The patch this nanobody covers is built from two helical stretches and some nearby loops, and it mixes exposed hydrophobic side chains with charged ones. It belongs to an AbrB/MazE/SpoVT family DNA-binding domain-containing protein from Methanosarcinales.

The target sequence: MVDNEVKDFINREDRDFRVCTSCSGPVLVPLDMARAKPSDIEIKVGDNTLFVSIVMARYTRRIHKSMLDQYMWLLENGQGCELD

The starting nanobody: QVQLQESGGGLVQAGGSLRLSCAASGRTFSYYAIGWFRQAPGKEREFVAAISGTGRKTNYADSVKGRFTISRDNAKNTVYLQMNSLKPEDTAVYYCAAGLTLYSADDARYWGQGTQVTVSS

This is the structural model for those sequences.
Amino acid sequence: MVDNEVKDFINREDRDFRVCTSCSGPVLVPLDMARAKPSDIEIKVGDNTLFVSIVMARYTRRIHKSMLDQYMWLLENGQGCELD
Amino acid sequence: QVQLQESGGGLVQAGGSLRLSCAASGRTFSYYAIGWFRQAPGKEREFVAAISGTGRKTNYADSVKGRFTISRDNAKNTVYLQMNSLKPEDTAVYYCAAGLTLYSADDARYWGQGTQVTVSS
Repeated sequence: MVDNEVKDFINREDRDFRVCTSCSGPVLVPLDMARAKPSDIEIKVGDNTLFVSIVMARYTRRIHKSMLDQYMWLLENGQGCELD
Repeated sequence: QVQLQESGGGLVQAGGSLRLSCAASGRTFSYYAIGWFRQAPGKEREFVAAISGTGRKTNYADSVKGRFTISRDNAKNTVYLQMNSLKPEDTAVYYCAAGLTLYSADDARYWGQGTQVTVSS
């Protein structure tokens, strides 16, 4: 369900991440950008946890590497709207 | 946007030490992996060392393991490369780089301008 490139990134960063929705679609962010919710699905990645919003979990079975590309874009351009 | 500036290069005798600094600007510095690459004349730019955004994971080229140490201070937006037991083969321009990952130079999103390290025999 989680692309190897995403697993490798989370492991190398050695911290928890959340998959949620941005204005431009799904994005992977650290928890200080989008706090985990009680309804999130939890996926273990090495020693870390990937939180997936329940909305995203209903739309996709795959945490795709394109969500890392979206994260890079967010870091370069800032948040244009709230992350859910 | 991240801007990177290297410092600390210079001339040193073999067996000596230098400490390189990479100062960064921007609010997003702590989200990027930071690494050092080097390029000697007539050679391709090669990976030296990288440190994760949190600072908890490091990795080194085999040629520098045990001699070089990378560290970061996110409060100061700075990454350091401590270079010990320097050899003439370490002579190169050293570049600081930032990206989400830094397995190779192609992974870098931002580059510094470089600092010369010259190790005399």

Residues are numbered sequentially along each chain, without an antibody numbering scheme. Every structure here, and the effect of every change, is computed rather than measured.

At the start, the binder's CDR1 lies against the target's P30, D32, M33, M72 and L75. CDR2 follows the target from R12 to R15, while CDR3 reaches F9, R12, Y71, M72 and E76. Each round alters the best design so far, which we'll call the template.

We begin with T101L in CDR3, where the threonine only grazes the target's F9. Predicted binding after the change is stronger. The leucine rests against the target's E5, D8 and F9, and new hydrogen bonds appear nearby, though binder R56 loses its salt bridge to D14. A larger nonpolar side chain probably covers surface that threonine could hardly reach. L101 joins the template.

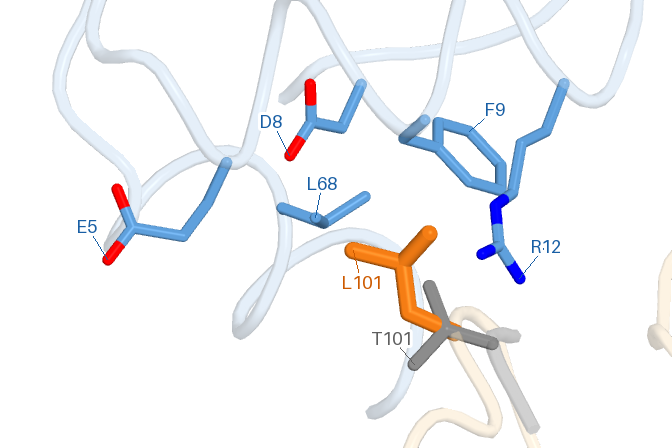
T101L beside the target's E5, D8 and F9, with the old side chain gray, the new one orange and target residues blue. These views use one predicted model apiece and draw its polar contacts as dashes; some don't hold up in repeat predictions, and the text doesn't count them.

Round two combines T54S, K57R and R109D. T54 hydrogen-bonds to the target's E13 and touches R15, K57 lies against R12 and D14, and R109 touches M72 and forms a salt bridge with E76. With these changes, modeled binding gets much worse. S54 keeps the threonine's contacts and R57 adds a hydrogen bond to the target's N11 backbone, but D109 puts a negative charge beside E76. That repulsion is the likeliest culprit, though it isn't tested alone.

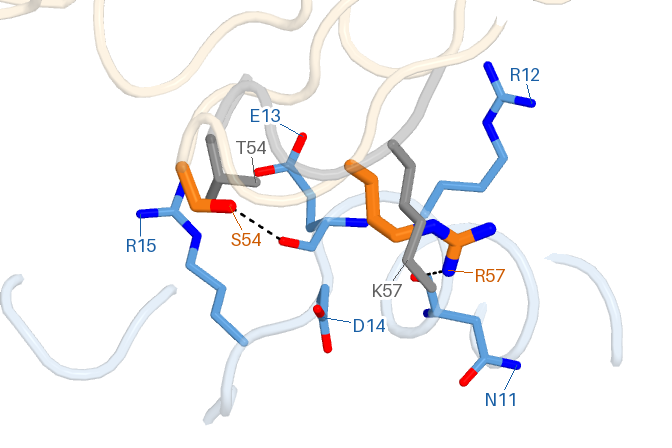
K57R and T54S along the target's N11 to R15.

Next come G53S and L100F. G53 makes a backbone hydrogen bond to the target's E13, and L100 sits among F9, L68, Y71 and M72. When the pair is modeled, the complex is stabilized. Serine keeps the backbone bond and adds hydrogen bonds to E13 and R15, although binder T54 loses its own bonds to E13. The phenylalanine extends the hydrophobic contact to L75. Either change could be helping, and both go into the template.

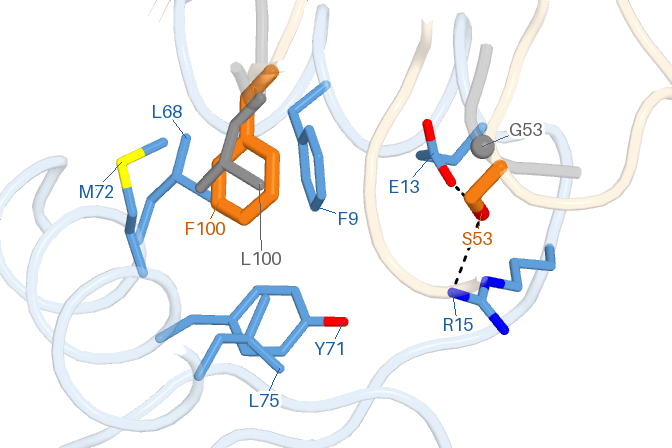
L100F and G53S with the target's F9, E13, R15, Y71 and L75.

Round four makes T54A, K57R and F100S. T54 now touches just the target's R15, K57 meets R12 and D14, and F100 occupies the hydrophobic patch. Binding afterward is predicted to be far weaker. R57 gains a salt bridge to D14, but A54 hardly reaches the target and S100 gives up L68, Y71 and L75. Leaving so much greasy surface uncovered plausibly explains much of the loss.

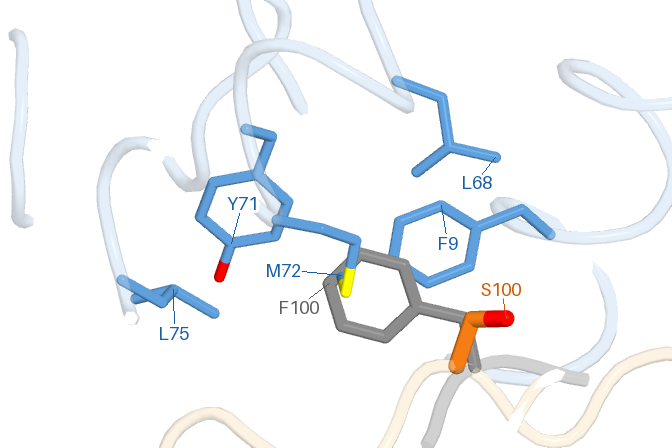
F100S against the target's F9, L68, Y71, M72 and L75.

T28W, N59E and L101H follow. T28 touches the target's L75, N59 hydrogen-bonds to R12, and L101 spans E5, D8, F9 and R12. Here the computed binding drops sharply. The tryptophan adds the target's M33, but E59 drifts out of contact despite having a charge that complements R12, and H101 retains only R12. Losing leucine's nonpolar cover may matter, but the blame can't be divided.

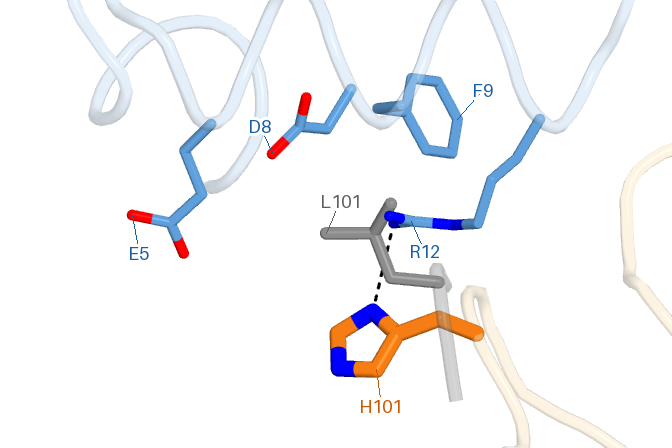
L101H near the target's E5, D8, F9 and R12.

Round six is S52I, replacing a serine that nestles against the target's E13. The modeled complex is strongly destabilized. Isoleucine only skims R12, E13 and D14, and its neighbor S53 loses its backbone bond to E13 and its bond to R15. The branched side chain seems to prop CDR2 away from the target.

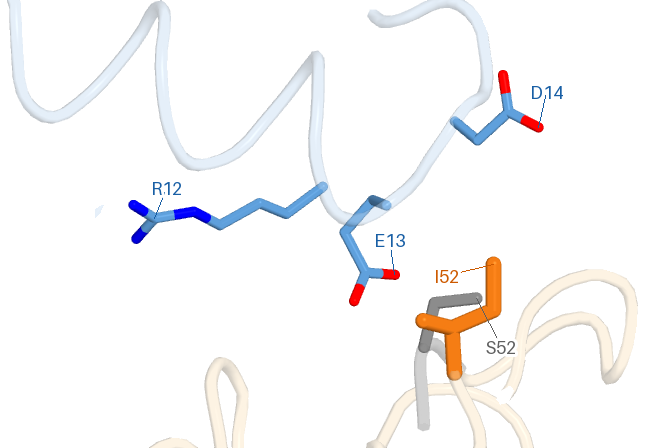
S52I beside the target's R12, E13 and D14.

One position along, S53F replaces the serine that hydrogen-bonds to the target's E13 and R15. Predicted binding is much weaker, and the nanobody has no reliable placement on the target. That leaves no contacts to read, but a large ring with no hydroxyl is presumably a poor fit for this close, polar spot.

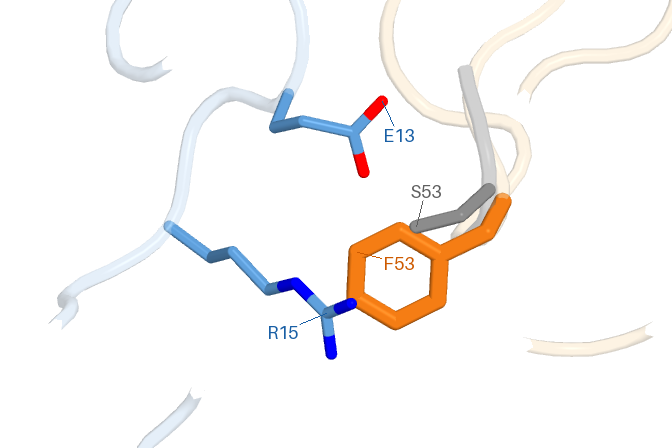
S53F laid onto the earlier design's pose, near the target's E13 and R15.

Round eight, F100I, swaps out the ring that touches the target's F9, L68, Y71, M72 and L75. In the prediction, binding gets worse. Isoleucine keeps all of these but L68, which binder L101 picks up while letting go of E5. Being hydrophobic is apparently not the whole requirement, and a broad ring may fill the site better.

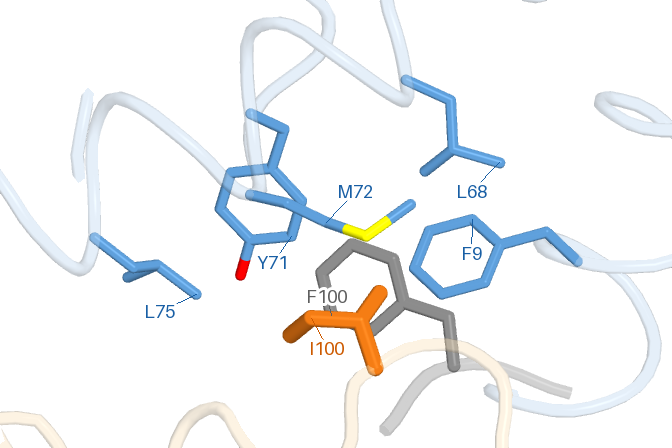
F100I among the target's F9, L68, Y71, M72 and L75.

Now we pair K57R with N59G. The lysine lies along the target's R12 and D14, and the asparagine hydrogen-bonds to R12. When this is modeled, the complex is essentially unaffected. R57 trades its R12 contact for a salt bridge with D14, and G59 no longer holds on to the target. Either the effects cancel or neither matters much. The template keeps K57 and N59.

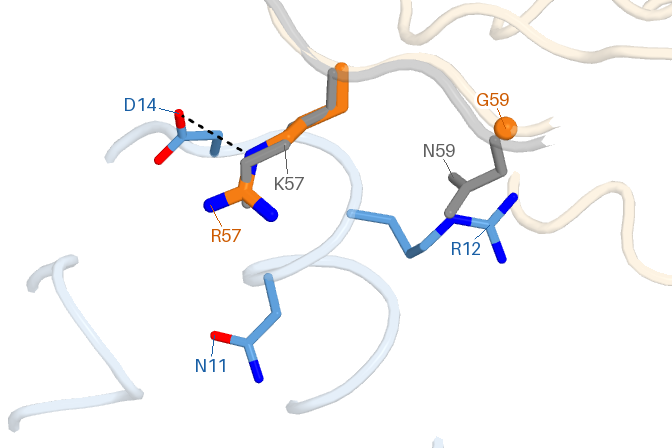
K57R and N59G near the target's N11, R12 and D14.

Round ten turns to CDR1 with Y31V. The tyrosine leans on the target's P30, M33 and L75 and hydrogen-bonds to D32. Binding after the swap is computed to be far weaker, with no dependable docked arrangement. Valine is short and has no polar tip, so it probably can't span the hydrophobic residues or engage D32.

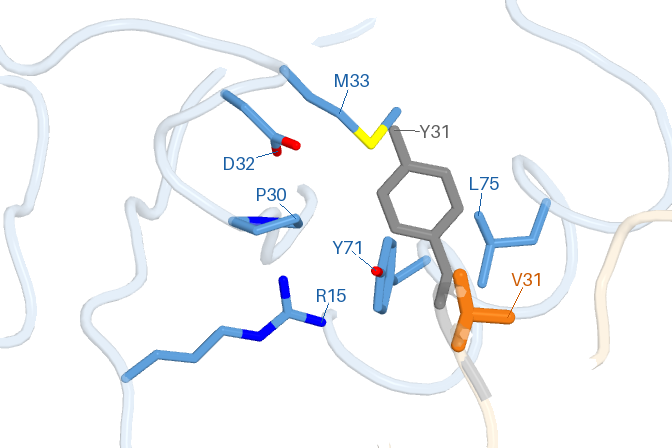
Y31V with the target's P30, D32, M33 and L75.

A33K lengthens a binder residue that only brushes the target's E13. Predicted binding gets much worse. The lysine finds no lasting partner, even with that glutamate nearby, while binder S52 and S53 lose contacts with E13 and binder Y32 leaves M72. There may simply be too little room for a long side chain.

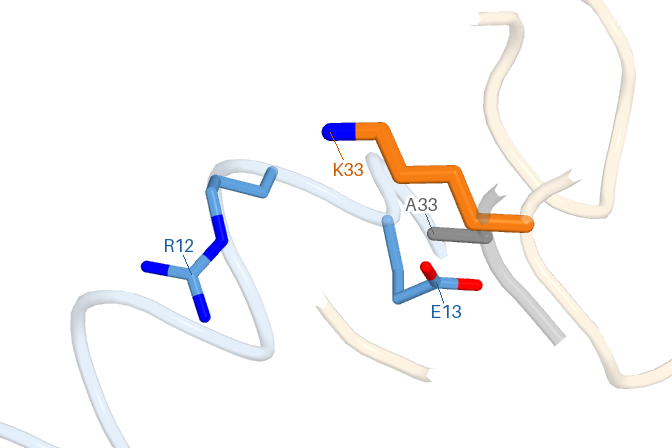
A33K near the target's R12 and E13.

Round twelve brings T28D, Y32A and Y103Q. On the binder, T28 and Y32 both touch the target's L75, Y32 also meets M72, and Y103 hydrogen-bonds to R12. Modeled together, these changes severely destabilize the complex, and its geometry becomes uncertain. Stripping a ring from the hydrophobic surface and adding a charge beside it could both hurt, but neither is isolated.

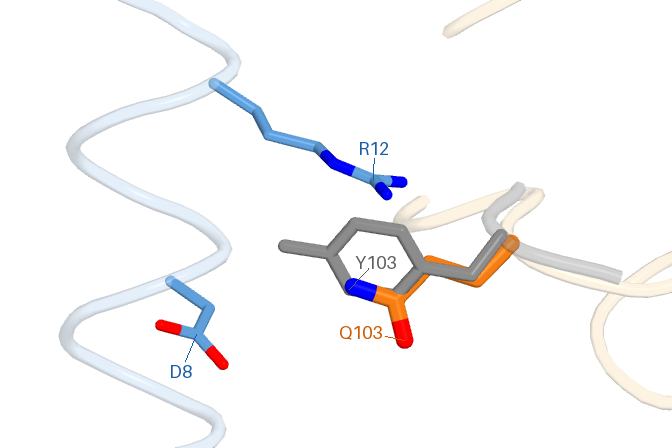
Y103Q beside the target's D8 and R12.

S52R and S53D replace the serines that meet the target's E13 and, in the case of S53, R15. Predicted binding is far weaker, and no convincing complex emerges. The charges look complementary on paper, but arginine probably crowds the loop, and aspartate would sit close to E13 as well as R15.

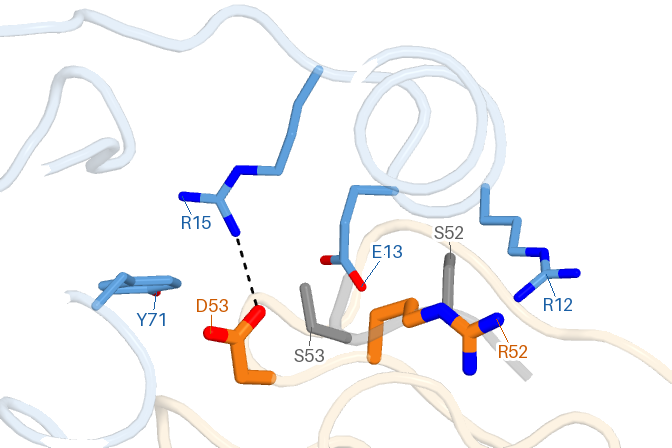
S53D and S52R near the target's R12, E13 and R15.

Round fourteen combines Y31L, R56G and S104R. Y31 bridges the target's D32 and its hydrophobic neighbors, R56 hydrogen-bonds to the D14 backbone, and S104 has no regular partner. Computed binding falls steeply, and the binder's position is left unresolved. Leucine, like valine, can't hydrogen-bond to D32, though the other changes could also be responsible.

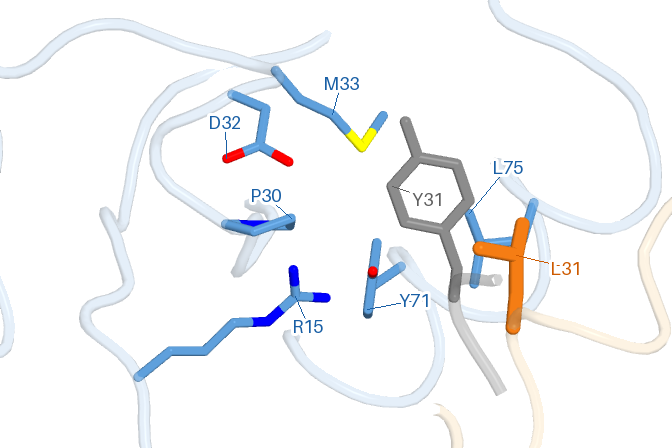
Y31L with the target's P30, D32, M33 and L75.

Then come S52L, F100R and Y103K, at positions touching the target's E13, hydrophobic patch and R12, respectively. The complex is predicted to be greatly destabilized, with no trustworthy binding mode. Bulk at binder position 52 and a charge in the hydrophobic patch are both plausible causes, so we learn little about the lysine.

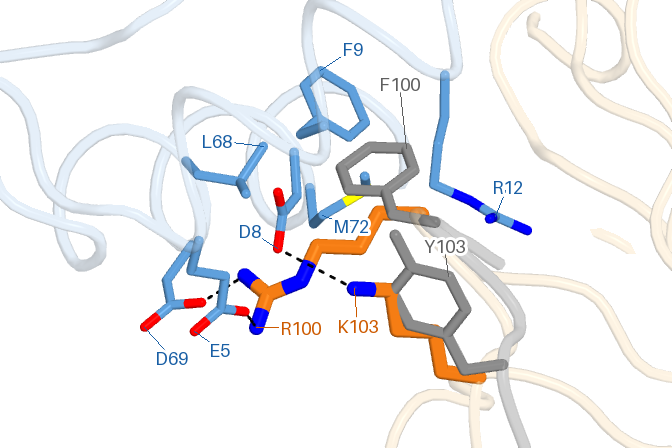
F100R and Y103K with the target's D8, F9, R12, L68 and M72.

Round sixteen, F100L, returns the original leucine to the site where phenylalanine touches the target's F9, L68, Y71, M72 and L75. Modeled binding is weaker. The L75 contact disappears, binder L101 loses D8, and Y103 loses its hydrogen bond to R12. Because S53 stays in place, this suggests that the phenylalanine contributes in its own right, probably through its greater reach.

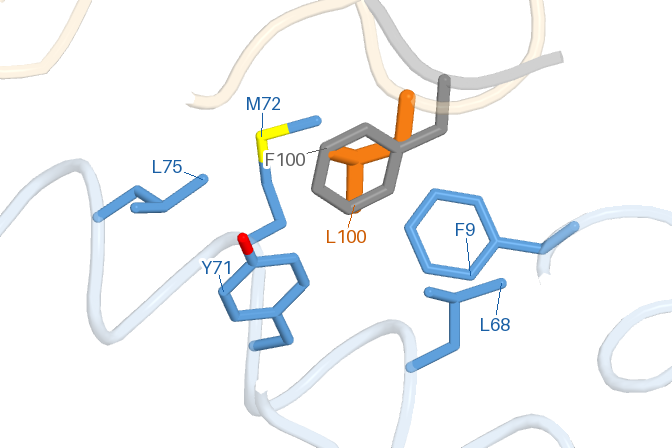
F100L among the target's F9, L68, Y71, M72 and L75.

Y31R, Y103R and D106N arrive together. Y31 contacts the target's P30, D32, M33 and L75, Y103 bonds to R12, and D106 makes no consistent contact. With this set, predicted binding gets better. R31 forms a salt bridge with D32 and still lies against M33 and L75, though it comes near the target's positive R15. R103 switches to a salt bridge with D8, and N106 stays clear. The new charge pairs are a likely explanation, but no single change can claim the credit. All three enter the template.

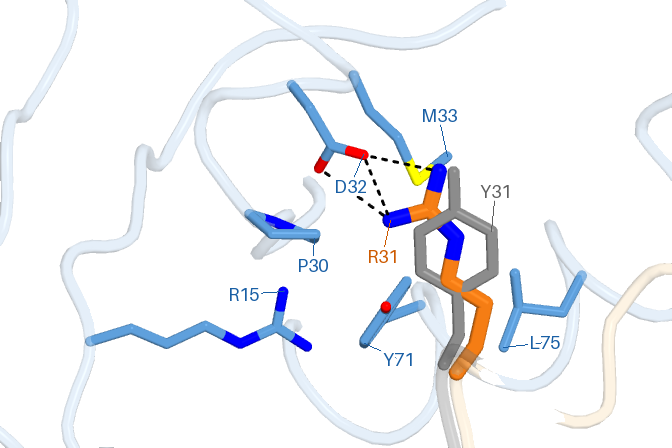
Y31R near the target's R15, D32, M33 and L75.

Round eighteen is L101R. The leucine covers the target's E5, D8, F9 and R12, and its backbone hydrogen-bonds to R12. When the arginine is modeled, the complex is heavily destabilized and no longer settles into a credible arrangement. Despite the nearby acids, this position seems to prefer a nonpolar side chain against F9, and the target's R12 may repel the added charge.

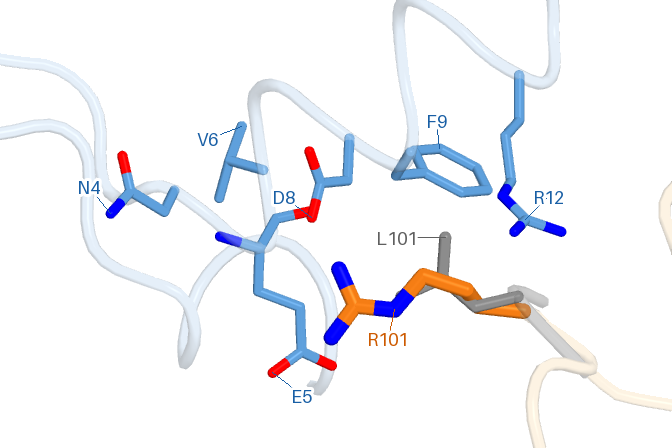
L101R laid onto the earlier design's pose, near the target's E5, D8, F9 and R12.

The best design is the template from round seventeen, carrying Y31R, G53S, L100F, T101L, Y103R and D106N. Its interface is modeled with confidence, and it is predicted to bind far better than the starting nanobody.

Its sequence: QVQLQESGGGLVQAGGSLRLSCAASGRTFSRYAIGWFRQAPGKEREFVAAISSTGRKTNYADSVKGRFTISRDNAKNTVYLQMNSLKPEDTAVYYCAAGFLLRSANDARYWGQGTQVTVSS

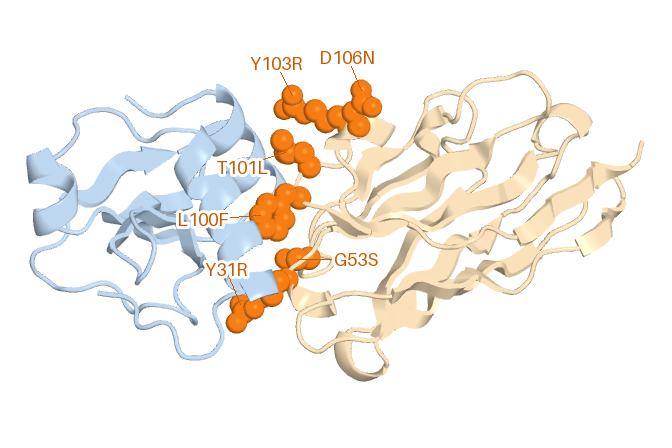
The whole final complex, with the target pale blue, the binder pale orange and side chains that differ from the start as orange spheres.

So what does this target want? The predictions favor a hydrophobic center in CDR3, with phenylalanine at binder position 100 covering the target's F9, L68, Y71, M72 and L75, and leucine at 101 beside F9. In CDR2 they favor small residues, with serines at 52 and 53 letting the loop lie close to the target's E13 and R15. Position 31 does best with a long, polar-tipped side chain, tyrosine or arginine, that can lie along M33 and L75 and still reach D32.

Around that center, the favored design pairs binder arginines at 31, 56, 103 and 109 with the target's D32, D14, D8 and E76, while positions 57 and 59 appear more forgiving. The predictions argue against bulk at binder positions 33, 52 and 53, against small or charged residues at 100 and 101, and probably against an acid facing E76. A nearby opposite charge is not enough to justify a change: the side chain also has to fit, and the hydrophobic patch has to stay covered.